Mutations in a minibinder against a Rotaria cyclin-dependent kinase

Target, cyclin-dependent kinase from Rotaria sp. Silwood1 (possibly one domain of it): MTRFLLVKSDVYELGEIIGQGAYGCVFKSRNVTTNETVAIKKMSILRTRDGLPPTVIREAALLKRVDKVDNDNLIKLKEVFTEQPSVDRQNIYFIFEYVERDLERYLKMHSPLDINQIRNFTQQLLTAVSVLHNHSIFHRDIKPQNILITNNGILKLADFGLAREYHEHKVFTTVVSYSIFLYVEPTIINSCISSS

Starting design, an 84-residue minibinder: GYEDLLEEVIEEAKKDPNLILFLFAIAILIAELRMLQEKKRNKKLAKKIEKRLEEAEKAFKEYKKKKKSGGDGNPVIPPFLSFF

In silico complex, binder last:
């Protein structure tokens, strides 16, 4: 028998680390009741007299907002829960749907793609971006690791750790980082990707 | 315009999947530029995006040129924008 860390009253079994960020790790994990594979982002935070840091609260709120959008091209947040392993530590767990391959790995397995597949992936990415912009959300870190593709060819944008909320009349500069959080309407998306 | 560039990159991405990330960057820049131009917002940012698209077009043409002449043993590196 393999010993694994169990969380949430033994509902989830944390497995191998599949990602690391500034404030936590992402685990390929299993719901022991349903046998469903999930991705769990664990954040371990030093607890202060004032409770959770504002940045953590902001990220959790943003992830819940993105999940309410309920779009197929955005990674689904299934659950959030917390545990307090000690008086001075707080663990926050974000349970996401699991997707086996990022874009780089998908391309290695399925190359060459035909032109319809390439256009379809491009349109799915722009759809995800447009949906976030319609809800005034920045995704400031679009990179290969944050673009996931299911076996059915569905593109899912993930990792909103750098995402920021903005107001319609306020434009964030793109001088330092990638910015795609100007409003993009679906009809504009089609005009950017001509079909043959 | 830039729609022609997008179509050319799509055609080349059939042959070189490493161009997919470059294609995504270009598509996003074009969409952002059109949004800014249609809403007549932030002309300074729109000009910066146009400059980035000109740089992308030059990099793509260099990539295509090296690919046509390529057989010198070095791998042809797909163009990347600072966005990836």
């Amino acid at each position: 028998m393999t010993r694994f860390l169990l969380v949430k009253s033994d509902v989830y079994e944390l497995g191998e680390i599949i990602g690391q960020g500034a404030y936590g790790c992402v685990f390929k994990s299993r719901n022991v009741t349903t046998n469903e594979t999930v991705a769990i982002k664990k954040m371990s935070i030093l607890r202060t007299r004032d409770g959770l840091p504002p940045t953590v609260i902001r990220e959790a709120a943003l992830l819940k907002r993105v999940d309410k959008v309920d779009n197929d091209n955005l990674i689904k947040l299934k659950e959030v829960f917390t545990e307090q392993p000690s008086v001075d530590r707080q663990n926050i767990y974000f349970i996401f749907e699991y997707v086996e391959r990022d874009l780089e790995r998908y391309l290695k397995m399925h190359s060459p793609l035909d032109i319809n597949q390439i256009r379809n992936f491009t349109q799915q990415l722009l759809t995800a971006v447009s949906v976030l912009h319609n809800h005034s959300i920045f995704h400031r870190d679009i990179k290969p690791q944050n673009i996931l593709i299911t076996n059915n060819g569905i593109l899912k944008l993930a990792d909103f750790g750098l995402a920021r909320e903005y107001h319609e009349h306020k434009v964030f500069t793109t001088v330092v980082s990638y910015s795609i959080f100007l409003y993009v309407e679906p009809t504009i998306i089609n005009s950017c990707i001509s079909s043959s | 315009g830039y729609e022609d560039l997008l179509e050319e990159v799509i055609e080349e991405a059939k042959k070189d999947p490493n161009l997919i990330l470059f294609l995504f960057a270009i598509a996003i820049l074009i969409a952002e530029l059109r949004m800014l131009q249609e809403k007549k917002r932030n002309k300074k940012l729109a000009k910066k995006i146009e400059k980035r698209l000109e740089e992308a077009e030059k990099a793509f043409k260099e990539y295509k040129k090296k690919k046509k002449s390529g057989g010198d043993g070095n791998p042809v590196i797909p163009p990347f924008l600072s966005f990836f």

All structures and binding outcomes below were computed from models, and none was measured.

Design 1. L45R, in helix 3 of the binder, was expected to weaken the complex greatly relative to the starting design, the initial incumbent. L45 had made no consistent contact with the target, and the arginine variant could not be placed reliably. The contacts did not explain the loss, and the mutation was dropped.

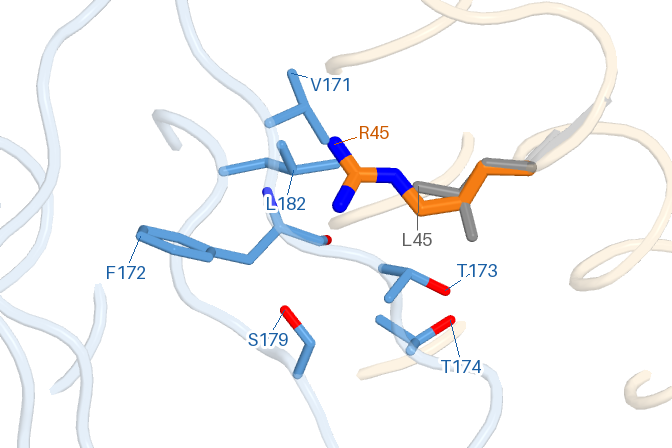
L45R laid onto the earlier pose near target V171, F172 and L182, with the old side chain gray, the new one orange and target residues blue. In every panel, a dashed line is a polar contact in that particular model; the text follows the consensus of the predictions, so the two can differ.

Design 2. For the L21I variant, predicted binding was weaker than the incumbent's. Binder L21, in helix 2, had rested against target L103 and P144, whereas the isoleucine variant had no dependable docked position. Isoleucine is equally hydrophobic but branches next to the backbone, which may have suited this surface or the helix less well. Leucine was retained.

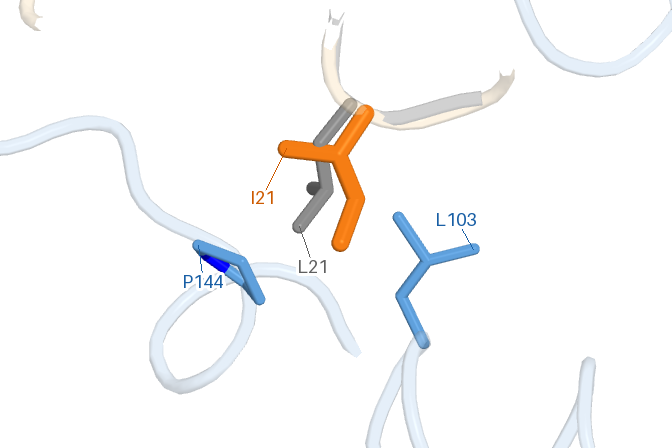
L21I with target L103 and P144.

Design 3. Following F83Y, modelled binding was reduced. F83, in the binder's C-terminal loop, had only grazed target Y178, and the variant's placement was uncertain. So marginal a contact gave little indication of why an added hydroxyl should matter. The incumbent stood.

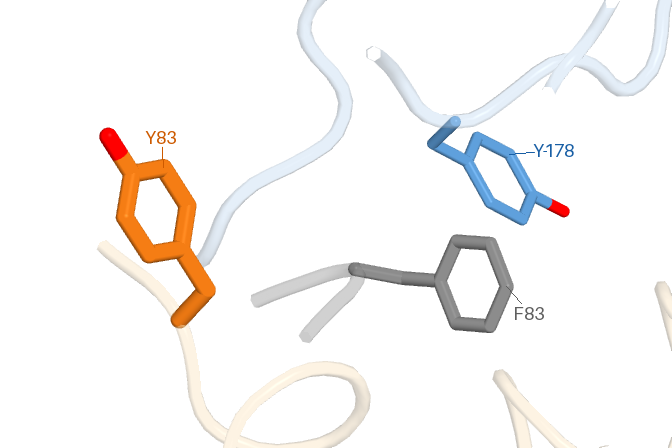
F83Y laid onto the earlier pose, beside target Y178.

Design 4. The predicted consequence of K14A was stronger binding. In binder helix 1, K14 had lain across target I115 and I118, while alanine touched only I115. The binder shifted, bringing its F83 against target I180 and separating its F24 from target T122. Removing a long, charged side chain from a hydrophobic patch plausibly allowed a better overall fit. This design became the incumbent.

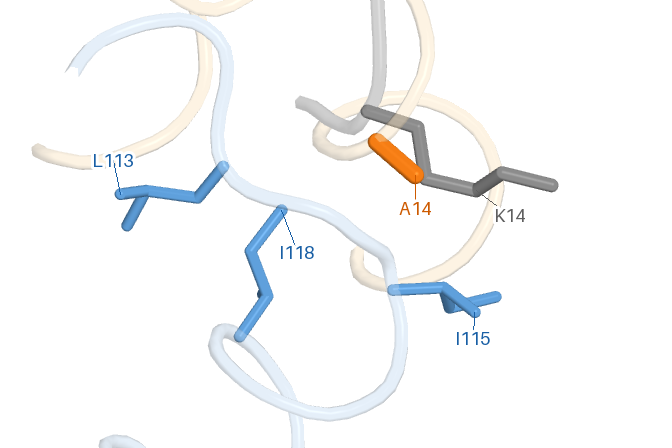
K14A with target L113, I115 and I118.

Design 5. Carrying E32L, the modelled complex appeared less stable than the incumbent. Binder E32, in helix 2, had met target L182 in the starting design, but in the incumbent it hydrogen-bonded to target H133 and lay against that residue and F138. Leucine, whose side chain cannot hydrogen-bond, contacted L182 instead. As the binder moved, its F24 regained target T122, but binder E11, M35 and F83 lost target I115, F138 and I180, respectively. A polar side chain seemed better suited to the area around H133, and the mutation was discarded.

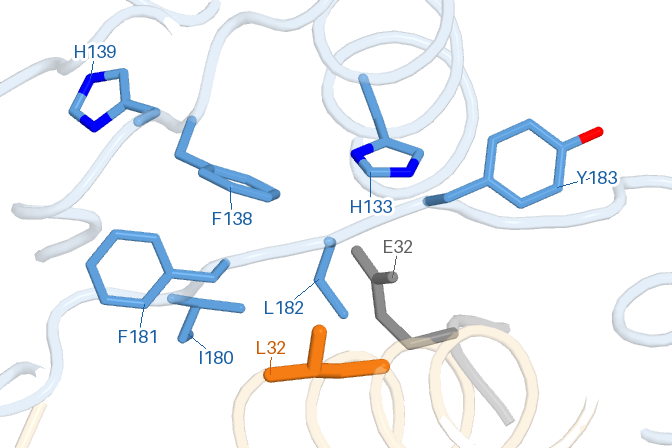
E32L with nearby target residues, including H133, F138 and L182.

Design 6. The A27L variant was predicted to bind far worse. Binder A27, in helix 2, had sat against target L126, and with leucine there the model found no convincing arrangement. The helix probably approached the target too closely to admit a larger side chain. Alanine was kept.

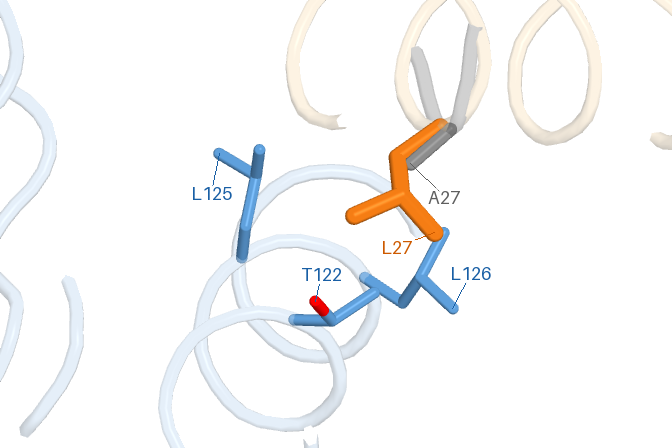
A27L laid onto the earlier pose, with target T122, L125 and L126.

Design 7. Together, F24I and F84Y were expected to weaken the complex severely. Binder F24, in helix 2, had nestled among target L103, F121 and L125, while the terminal F84 had no persistent partner. The double mutant could not be docked with confidence. Loss of the aromatic ring from a hydrophobic pocket was the likelier cause, but the two effects were not separated. Neither mutation was kept.

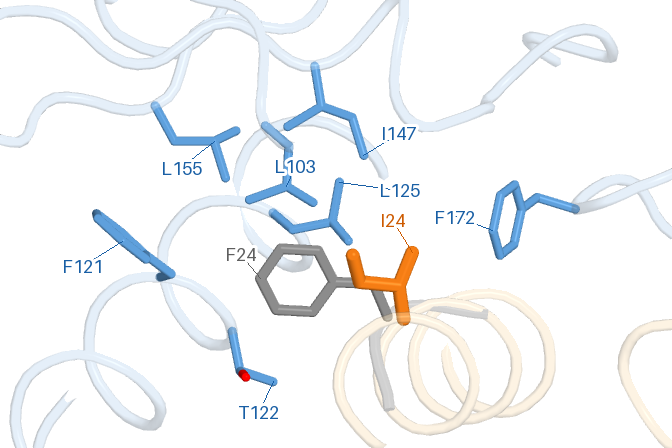
F24I with surrounding target residues, including L103, F121 and L125.

Design 8. For the L21Y variant, computed binding was stronger than the incumbent's. Tyrosine preserved the leucine's contacts with target L103 and P144 and also reached L107. In the adjusted pose, binder F24 recovered target T122, although binder E32 lost its hydrogen bond to target H133 and binder F83 left target I180. Taken with L21I, this suggested that the site rewarded reach and a broad face more than hydrophobicity alone. The design, carrying K14A and L21Y, became the incumbent.

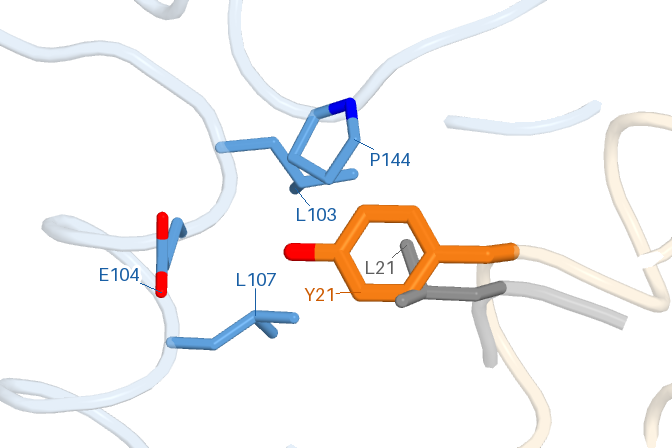
L21Y with target L103, E104, L107 and P144.

Design 9. Following F24Y, predicted binding was sharply reduced. Binder F24 had been enclosed by target L103, F121, T122, L125, I147 and L155. Tyrosine retained only T122 and L125, and the binder was displaced. The hydroxyl lengthens the ring and is costly to bury without a hydrogen-bonding partner, so this largely nonpolar pocket probably could not accommodate it. Phenylalanine stayed.

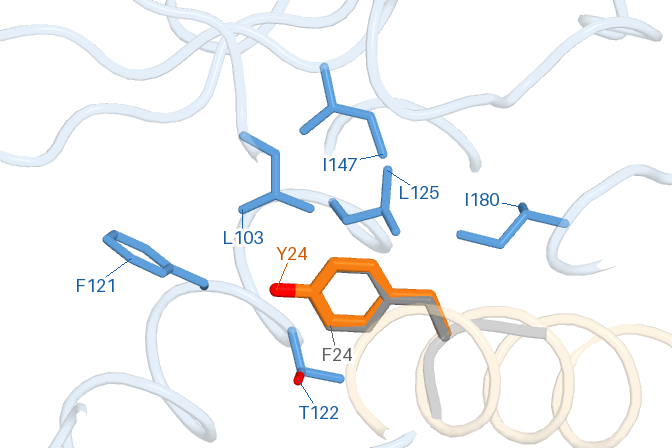
F24Y, with the old binder laid onto the new pose, among target residues including L103, F121, T122 and L125.

Design 10. The modelled consequence of S82A was essentially preserved binding. Neither serine nor alanine at this position in the binder's C-terminal loop made a lasting contact with the target, although the pose moved. The serine hydroxyl appeared to contribute little, and the incumbent was unchanged.

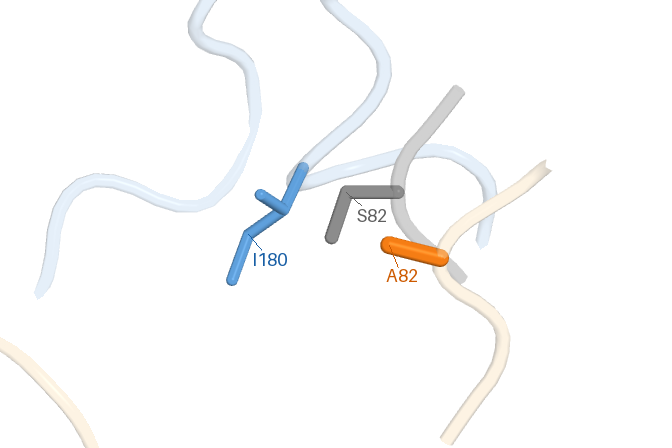
S82A, with the old binder laid onto the new pose, near target I180.

Design 11. Carrying R41Y, the predicted complex appeared about as stable as the incumbent. R41, in the binder loop between helices 2 and 3, had not engaged the target consistently. Tyrosine reached target Y166 and V171 in a shifted pose, but these added contacts brought no clear advantage. The mutation was not carried forward.

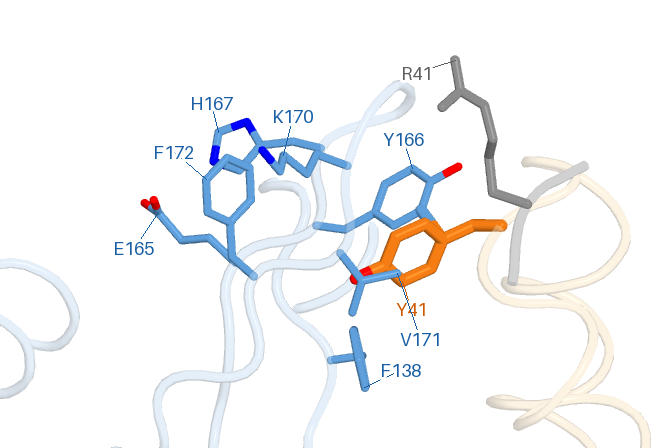
R41Y, with the old binder laid onto the new pose, near target residues including Y166, V171 and F172.

Design 12. The variant combining A13L and F84W bound far worse in the prediction. In the incumbent, A13 in binder helix 1 touched target I118, and binder F84 leaned on target R140. With both enlarged, no trustworthy pose emerged. Crowding at either site could have been responsible, and both mutations were dropped.

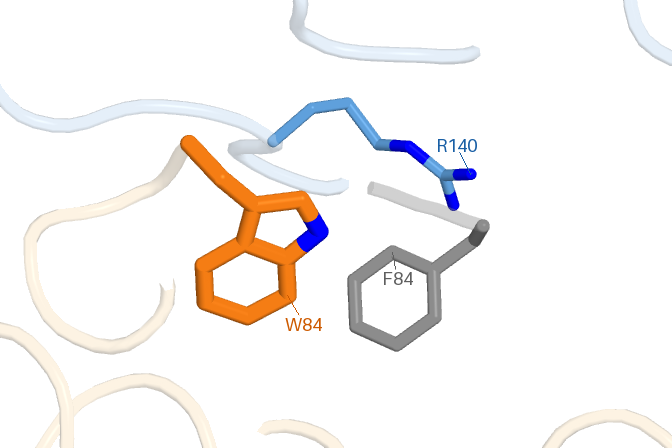
F84W laid onto the earlier pose, beside target R140.

Design 13. E32D and R41I together were expected to strengthen the complex. Binder E32 had lain against target H133 and F138. The shorter aspartate kept the F138 contact and restored a hydrogen bond to H133. Binder I41 met target Y166 and F172, an aromatic surface suited to a nonpolar side chain, where arginine had found no regular partner. The binder also shifted, bringing its I20 against target L103 and I118. Either mutation, or both, could have produced the gain, and both joined K14A and L21Y in the new incumbent.

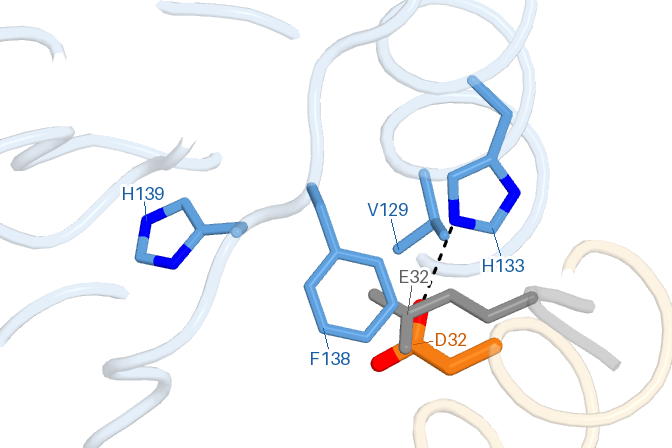
E32D with target V129, H133, F138 and H139.

Design 14. For the M35Y variant, predicted binding was on par with the incumbent's. Binder M35, in helix 2, had contacted target H133, F138 and Y166. Tyrosine kept H133 and F138 and hydrogen-bonded to the H133 backbone, but gave up Y166. With the change in pose, binder I20 lost target I118 and binder I41 lost target Y166. The gains and losses may have cancelled, and methionine was retained.

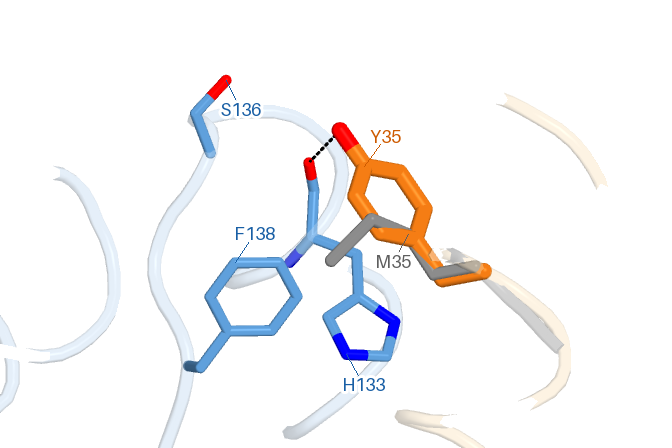
M35Y, with the old binder laid onto the new pose, near target H133, S136 and F138.

Design 15. Following L45R, now made in the incumbent from design 13, computed binding was essentially unaltered. Binder L45 had come to touch target F138, whereas arginine made no stable contact and the pose shifted. That leucine contact therefore seemed dispensable. The same mutation had been very damaging in design 1, so its effect evidently depended on the rest of the binder, in a way the contacts did not explain. The incumbent stood.

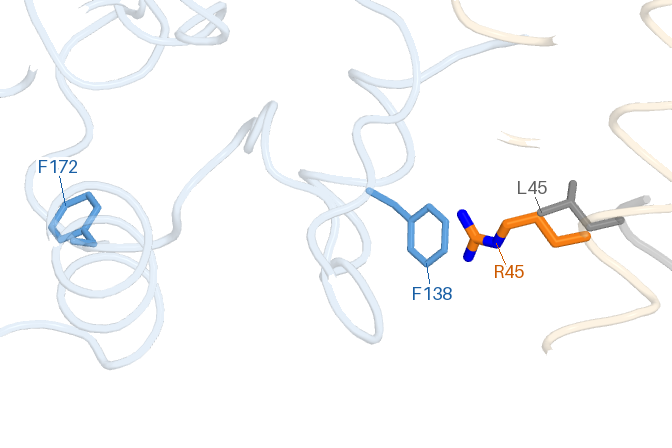
L45R with target F138 and F172.

The best design overall was design 13, carrying K14A, L21Y, E32D and R41I. It was predicted to bind far better than the starting design, with a confidently modelled interface.

Final sequence: GYEDLLEEVIEEAAKDPNLIYFLFAIAILIADLRMLQEKKINKKLAKKIEKRLEEAEKAFKEYKKKKKSGGDGNPVIPPFLSFF

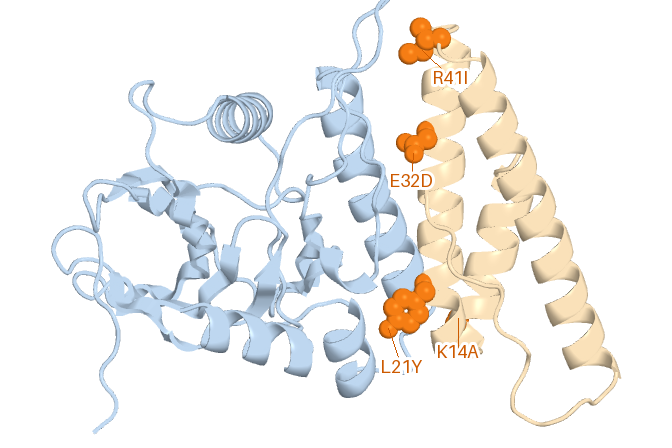
The whole final complex, with the target pale blue, the binder pale orange and side chains that differ from the start shown as orange spheres.

The predictions favored a binder whose helix 2 laid closely fitted hydrophobic side chains along the target's helices. At the center, binder position 24 called for phenylalanine in the pocket formed by target L103, F121, T122, L125, I147 and L155. Position 21 did best with tyrosine spanning target L103, L107 and P144. Small side chains were favored at binder position 27, against target L126, and at position 14, against target I115. Binder I10, A13, P17, I20 and I28 extended this nonpolar face, and binder E7 formed a salt bridge with target R119, although none of these was varied alone.

Toward the far end of helix 2, the models favored an acidic side chain at binder position 32 beside target H133 and F138. Aspartate there, paired with isoleucine at position 41 against target Y166 and F172, gave the best result. Methionine and tyrosine served about equally at binder position 35, as did serine and alanine at 82, while tolerance of arginine at 45 depended on context. The predictions argued against isoleucine at binder position 21, leucine at 27 or 32, an added ring hydroxyl at 24 or 83, and the pairs F24I with F84Y and A13L with F84W.